The starting design was a 76-residue minibinder against the tRNA (cytidine(34)-2'-O)-methyltransferase of Francisella tularensis.

Target sequence: FEVKQLRRAGLEFHEFEDHKIYKNFAEFYQQNKDKQIWACTTKAKQYYHQVEFSCDDILLFGPETRGLPADVLELLKQTQLKIPMHKNSCSLNLSNSVAVILYGALNNIGFEKLGLL

Starting binder sequence: MKLRIVFPVSKSEVRSALDALNKLKELSGREAPGARVEIVNTDDGEYLLISVALEDGRFLYSSEAERILRRIAEEQ

The binder's first strand paired with the target strand running from Ile58 to Phe61, and its third strand lay along the target loop around Tyr22. Its first helix rested against target Leu94, Val98 and Tyr103 and reached the loop around target Pro63. All structures and binding effects described here were computed, not measured.

Each variant made one substitution in the working design, the best binder so far, and only improvements were carried forward.

## Proline 8 to isoleucine

The proline 8 to isoleucine form of the binder was predicted to grip the target much more tightly. In the first strand, proline had touched target Phe61, Gly62 and Pro63. Isoleucine nestled against target Phe25, Leu60, Leu68 and Pro69 and formed a backbone hydrogen bond with Phe61. Proline lacks a backbone NH, so replacing it probably extended the strand pairing while adding hydrophobic packing. Binder Glu13 also traded hydrogen bonds to target Glu64 and Thr65 for a salt bridge with Arg66. Ile8 joined the working design.

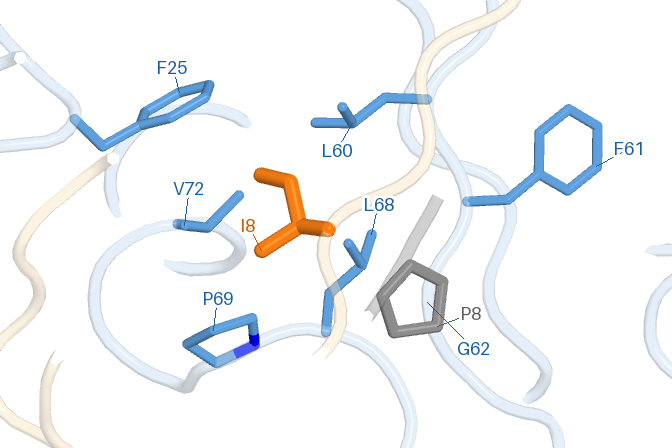
Binder proline 8 (gray) to isoleucine (orange), with target Phe25, Leu60, Phe61, Leu68 and Pro69 in blue. Dashes in these pictures mark polar contacts in a single prediction; only those that persist from model to model count as bonds in the text.

## Leucine 27 to tyrosine

In predicted binding, the leucine 27 to tyrosine variant was essentially unchanged. This first-helix position gave up packing against target Tyr103 and only grazed Ala99, suggesting that the original contact contributed little.

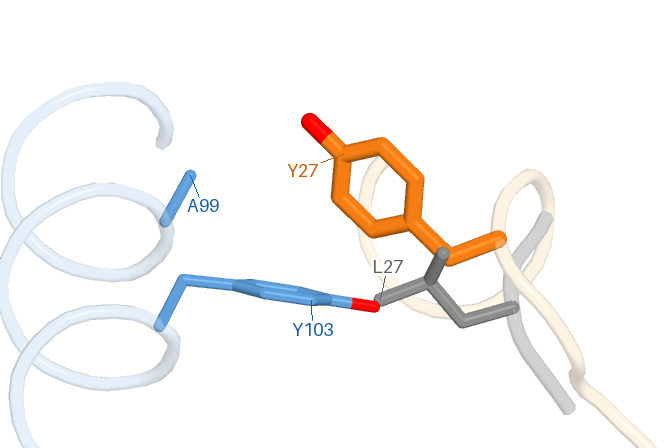
Leucine 27 to tyrosine, beside target Ala99 and Tyr103.

## Glutamate 13 to tryptophan

Compared with the working design, the binder carrying glutamate 13 to tryptophan showed a large loss of predicted affinity. From the first helix, glutamate had touched target Pro63 and paired with positively charged Arg66. Tryptophan lay against target Pro63 and Thr65, but its neutral ring apparently could not make up for the salt bridge.

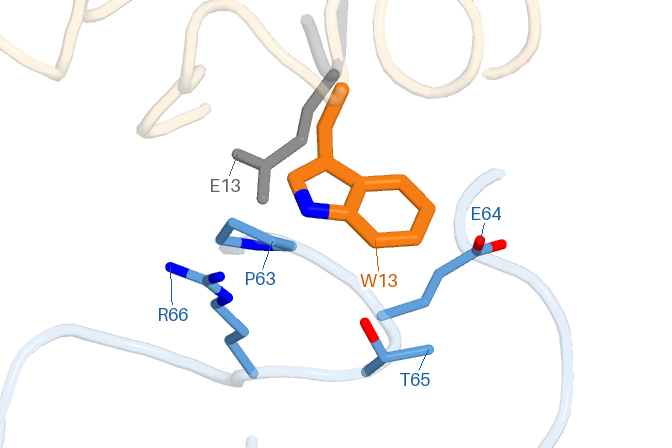
Glutamate 13 to tryptophan, beside target Pro63, Thr65 and Arg66.

## Glutamate 75 to aspartate

The glutamate 75 to aspartate form was expected to hold the target about as tightly. The shorter side chain, in the second helix, lost contact with target Ala9, while binder Val37 met target Phe16 and binder Ile68 met target Glu15. These changes were presumably minor or offsetting.

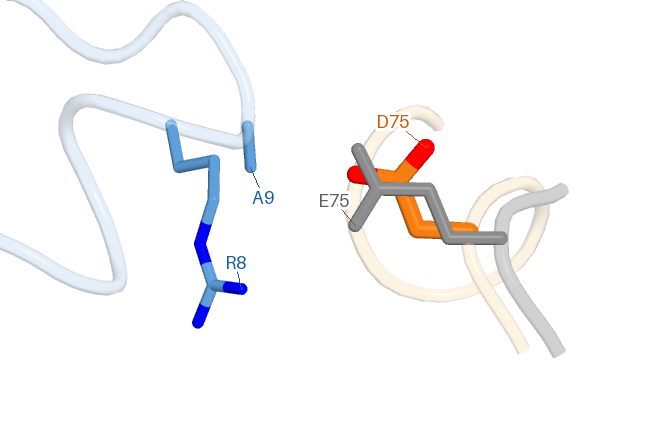
Glutamate 75 to aspartate, near target Arg8 and Ala9.

## Glutamate 13 to aspartate

Modelled binding was impaired in the glutamate 13 to aspartate variant. Aspartate hydrogen-bonded to target Thr65 and the backbone of Glu64, but the Arg66 salt bridge disappeared, and binder Ile5 lost target Val98. Since aspartate is equally charged but one carbon shorter, reach seemed to matter here.

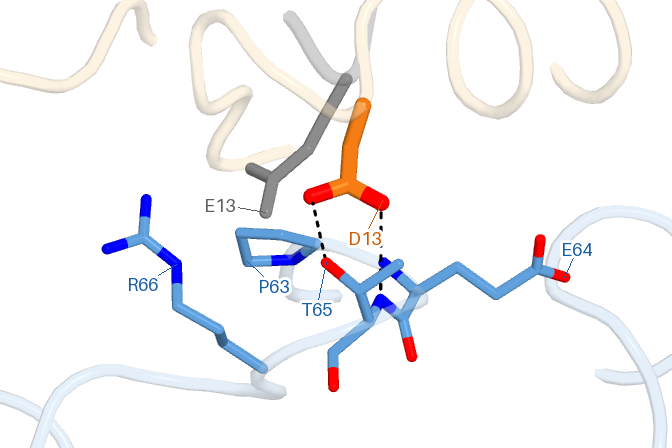
Glutamate 13 to aspartate, beside target Glu64, Thr65 and Arg66.

## Glutamate 64 to aspartate

Against the working design, the binder carrying glutamate 64 to aspartate showed about the same computed affinity. Neither acid at this second-helix position kept a stable contact with the target, which may be why shortening it was tolerated.

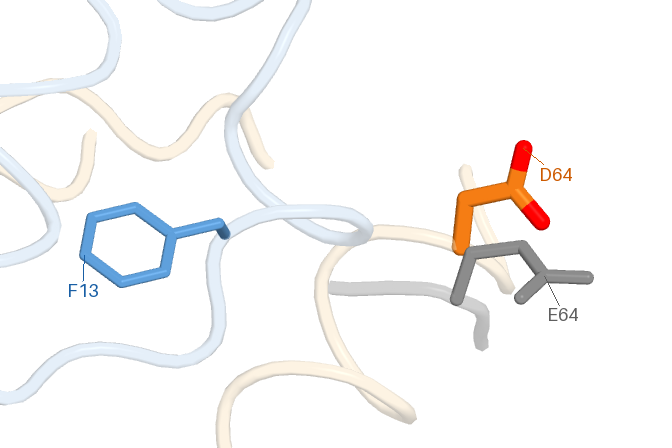
Binder glutamate 64 to aspartate, with target Phe13.

## Serine 16 to lysine

The serine 16 to lysine form was predicted to grip the target more tightly. Serine, in the first helix, had only brushed target Glu64 and Leu94. Lysine packed against target Glu64, formed a salt bridge with it and hydrogen-bonded to Thr65, while the backbone of binder Ile8 gained a hydrogen bond to target Arg66. A long, positive side chain appeared to suit the loop's acidic residue. Lys16 was kept alongside Ile8.

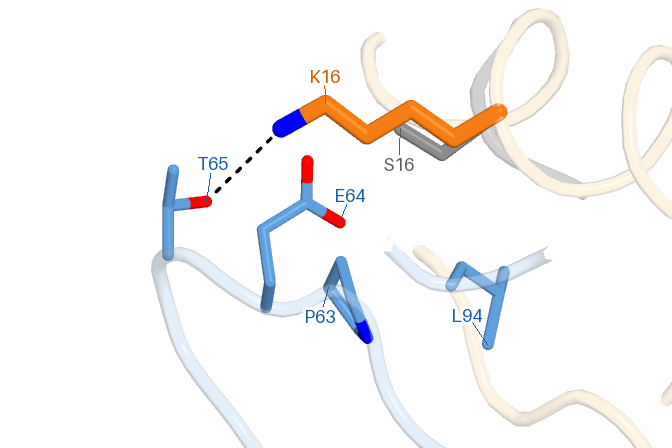
Serine 16 to lysine, beside target Glu64, Thr65 and Leu94.

## Alanine 20 to glutamine

Predicted binding was severely impaired in the alanine 20 to glutamine variant. Glutamine retained alanine's contacts with target Leu94 and Ser95 and added a hydrogen bond to the Ser95 backbone. However, binder Ile8 and Glu13 lost their bonds to target Arg66, and binder Leu24 lost target Val98. The extra bulk probably disturbed the seating of the first helix.

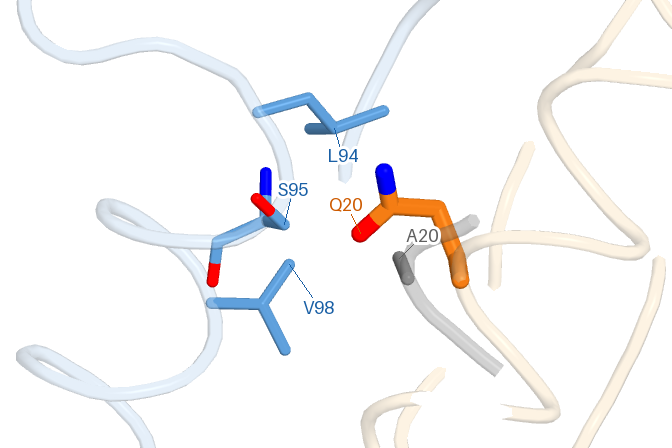
Alanine 20 to glutamine, beside target Leu94, Ser95 and Val98.

## Glutamate 13 to tryptophan, with Lys16

Relative to the working design, which now included Lys16, glutamate 13 to tryptophan again brought a large loss of computed affinity. Tryptophan touched only target Pro63, forfeiting the Arg66 salt bridge, and binder Ile8, Asn41 and Asp43 each lost a hydrogen bond. The nearby lysine did not appear to make the glutamate dispensable.

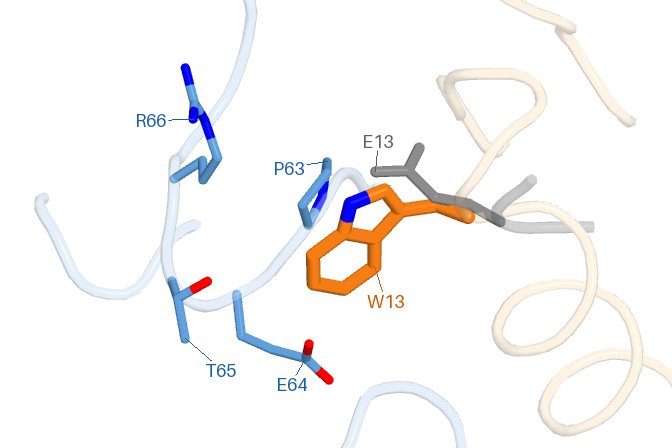
Glutamate 13 to tryptophan, with target Pro63 through Arg66.

## Aspartate 56 to valine

The aspartate 56 to valine form was expected to hold the target far less tightly. Aspartate, in a binder loop, had just grazed target Leu114, whereas valine packed against both Leu106 and Leu114. Yet the binder shifted, and its Lys16 lost the salt bridge to target Glu64. The local hydrophobic gain may have come at the expense of the overall fit.

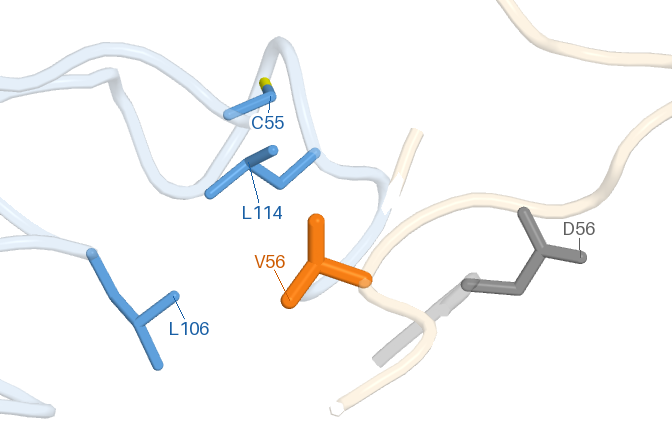
Binder aspartate 56 to valine, near target Leu106 and Leu114.

## Tyrosine 47 to arginine

In modelled binding, the tyrosine 47 to arginine variant was impaired. Tyrosine, in the fourth strand, had rested on target Arg66 and Pro69. Arginine kept only Pro69, and binder Ile8 lost its hydrogen bond to target Arg66. Repulsion between the two arginines was a plausible cause.

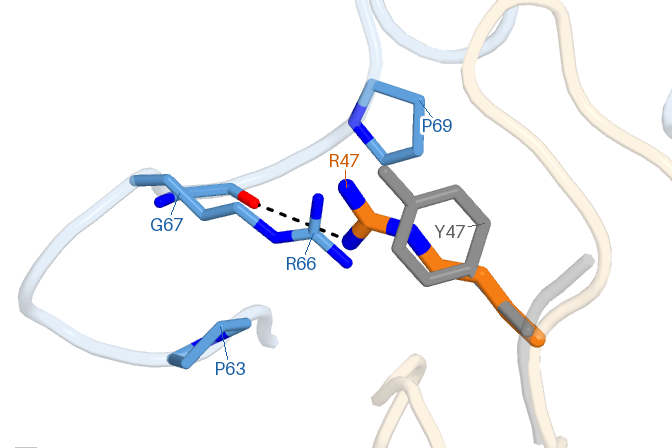
Tyrosine 47 to arginine, beside target Arg66 and Pro69.

## Phenylalanine 7 to valine

Compared with the working design, the binder carrying phenylalanine 7 to valine showed a steep drop in predicted affinity. The first-strand ring had touched target Leu94 and Val98, while valine reached only Leu94. Binder Ile8, Asn41 and Asp43 also lost hydrogen bonds, suggesting that a short, branched side chain here loosened the wider interface.

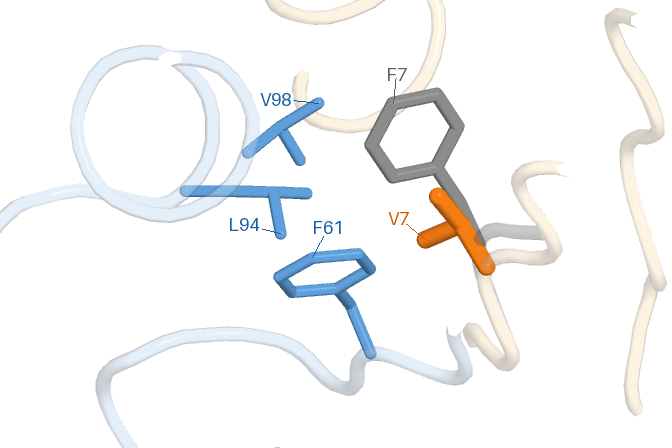
Phenylalanine 7 to valine, among target Phe61, Leu94 and Val98.

## Leucine 24 to phenylalanine

The leucine 24 to phenylalanine form was predicted to grip much less tightly. This first-helix position kept target Val98 and added Leu102, while binder Asn41 lost a hydrogen bond to target Tyr22. Crowding was possible, but the contacts did not explain so large a loss.

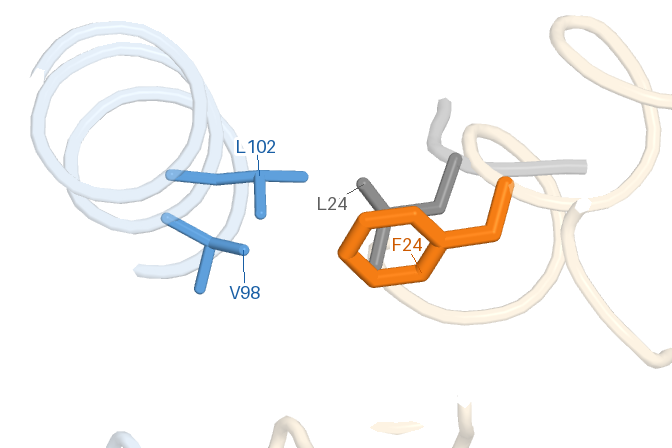
Leucine 24 to phenylalanine, beside target Val98 and Leu102.

## Isoleucine 68 to alanine

Computed binding was impaired in the isoleucine 68 to alanine variant. Both residues touched target Leu11 from the second helix, but alanine presumably buried less hydrophobic surface. Binder Val40 also lost target Asn24.

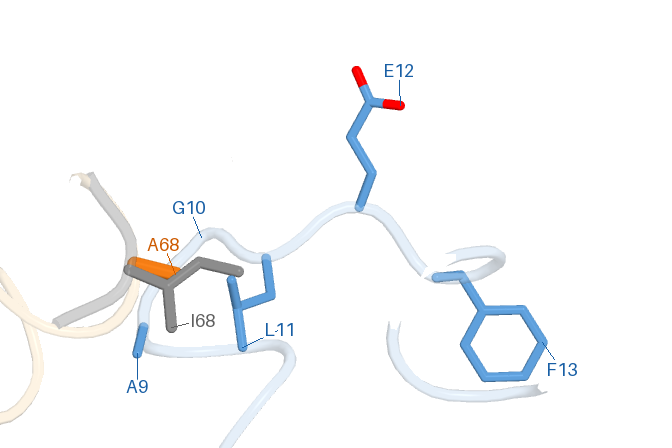
Isoleucine 68 to alanine, with target Ala9 through Phe13.

## Glutamate 64 to serine

Against the working design, the binder carrying glutamate 64 to serine showed a loss of predicted affinity. Serine touched target Glu15, where glutamate had had no lasting partner, and binder Arg4 came close to the similarly charged target Lys35. Aspartate's earlier tolerance hinted that negative charge helped, though no direct contact accounted for it.

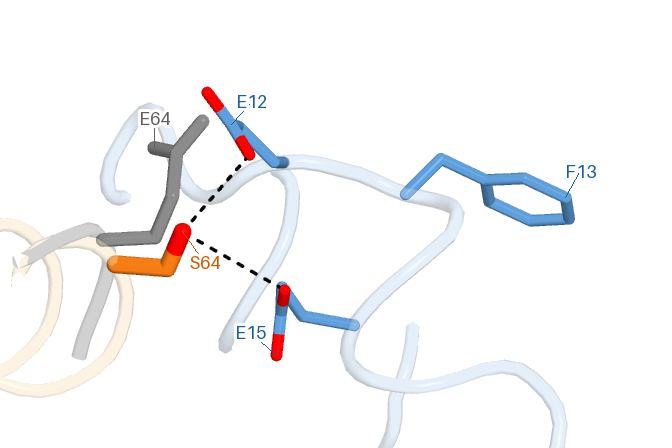
Binder glutamate 64 to serine, near target Glu12, Phe13 and Glu15.

## Leucine 49 to tyrosine

The leucine 49 to tyrosine form was expected to hold the target less tightly. This fourth-strand position kept target Phe28 but exchanged Tyr22 for Phe25. Binder Glu38 lost its hydrogen bond to target Tyr22, and binder Val6 and Ile39 parted from target Ile58 and Ile21, respectively. The larger ring probably unsettled neighbouring strands.

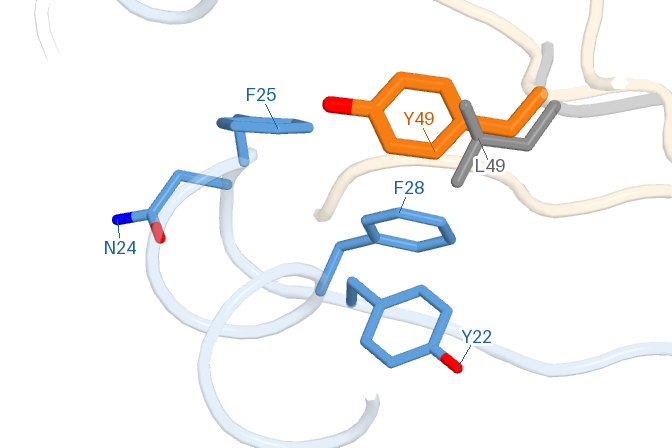
Leucine 49 to tyrosine, among target Tyr22, Phe25 and Phe28.

## Phenylalanine 7 to methionine

In predicted binding, the phenylalanine 7 to methionine variant was about unchanged. Like valine, methionine kept target Leu94 and lost Val98, so that loss alone could not explain valine's result. The longer, flexible methionine may have filled the space better, and it spared the hydrogen bonds lost with valine. Phe7 stayed.

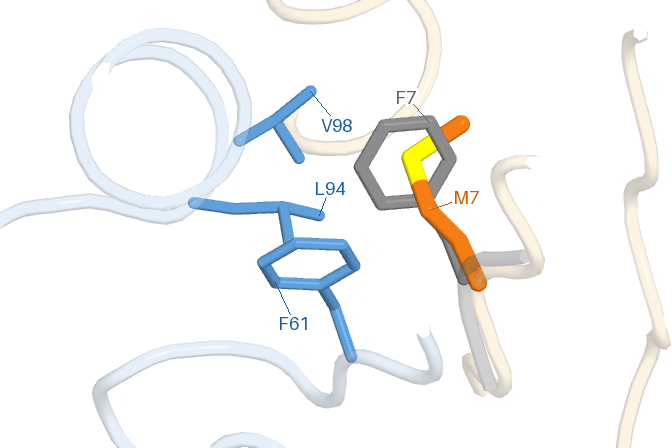
Phenylalanine 7 to methionine, among target Phe61, Leu94 and Val98.

## Aspartate 56 to asparagine

Relative to the working design, the binder carrying aspartate 56 to asparagine showed a gain in computed affinity. A glancing contact with target Leu114 became a hydrogen bond between backbones, and binder Leu3 and Leu54 replaced Met1 against that leucine. Being neutral yet polar, asparagine may have let the loop settle without the shift seen with valine. Asn56 was carried forward.

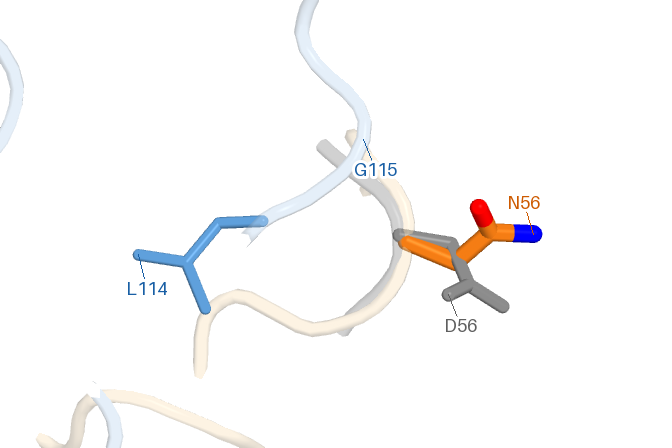
Binder aspartate 56 to asparagine, beside target Leu114 and Gly115.

## Lysine 2 to isoleucine

The lysine 2 to isoleucine form was predicted to grip far less tightly. Lysine's backbone had hydrogen-bonded to target Asp56, whereas isoleucine merely skimmed target Cys55, Asp56 and Asp57. Binder Leu3 and Leu54 also lost target Leu114. A hydrophobic side chain likely suited this acidic loop less than a positive one.

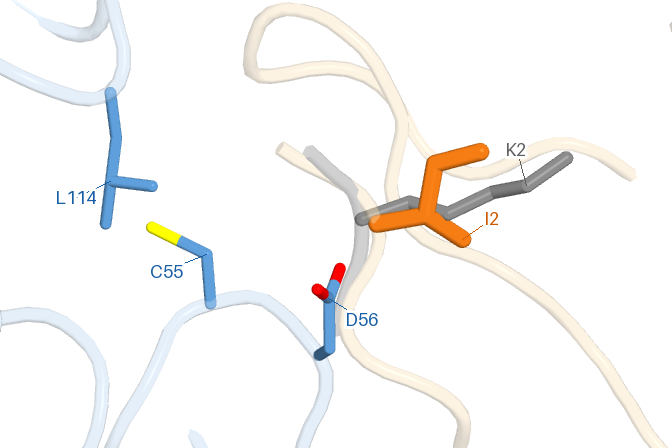
Lysine 2 to isoleucine, near target Cys55, Asp56 and Leu114.

## The resulting design

The best design combined proline 8 to isoleucine, serine 16 to lysine and aspartate 56 to asparagine. It was predicted to bind far better than the starting design, with a confidently modelled interface.

Final binder sequence: MKLRIVFIVSKSEVRKALDALNKLKELSGREAPGARVEIVNTDDGEYLLISVALENGRFLYSSEAERILRRIAEEQ

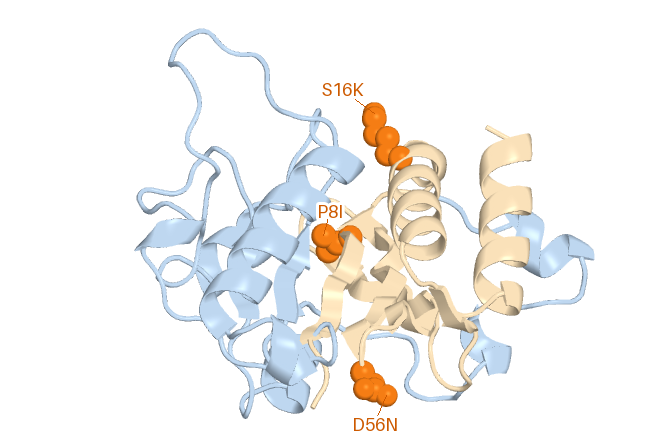
The final complex, with the target pale blue, the binder pale orange and the substituted side chains as orange spheres.

The predictions favored a binder whose backbone paired with the target at positions 3, 4, 6 and 8, and again at 39 and 41. They preferred a hydrophobic residue with a backbone NH at binder position 8, phenylalanine or methionine at 7, and isoleucine over alanine at 68. They also favored complementary charges: glutamate at 13 to reach target Arg66, lysine at 2 beside target Asp56, and lysine at 16 against target Glu64, although that last pair showed only packing in the final model. Neutral, polar asparagine suited binder position 56.

The predictions argued against extra bulk at binder positions 20, 24 and 49, valine at 7 or 56, arginine at 47 and serine at 64. Above all, they disfavored new local contacts that came at the cost of established salt bridges and hydrogen bonds elsewhere.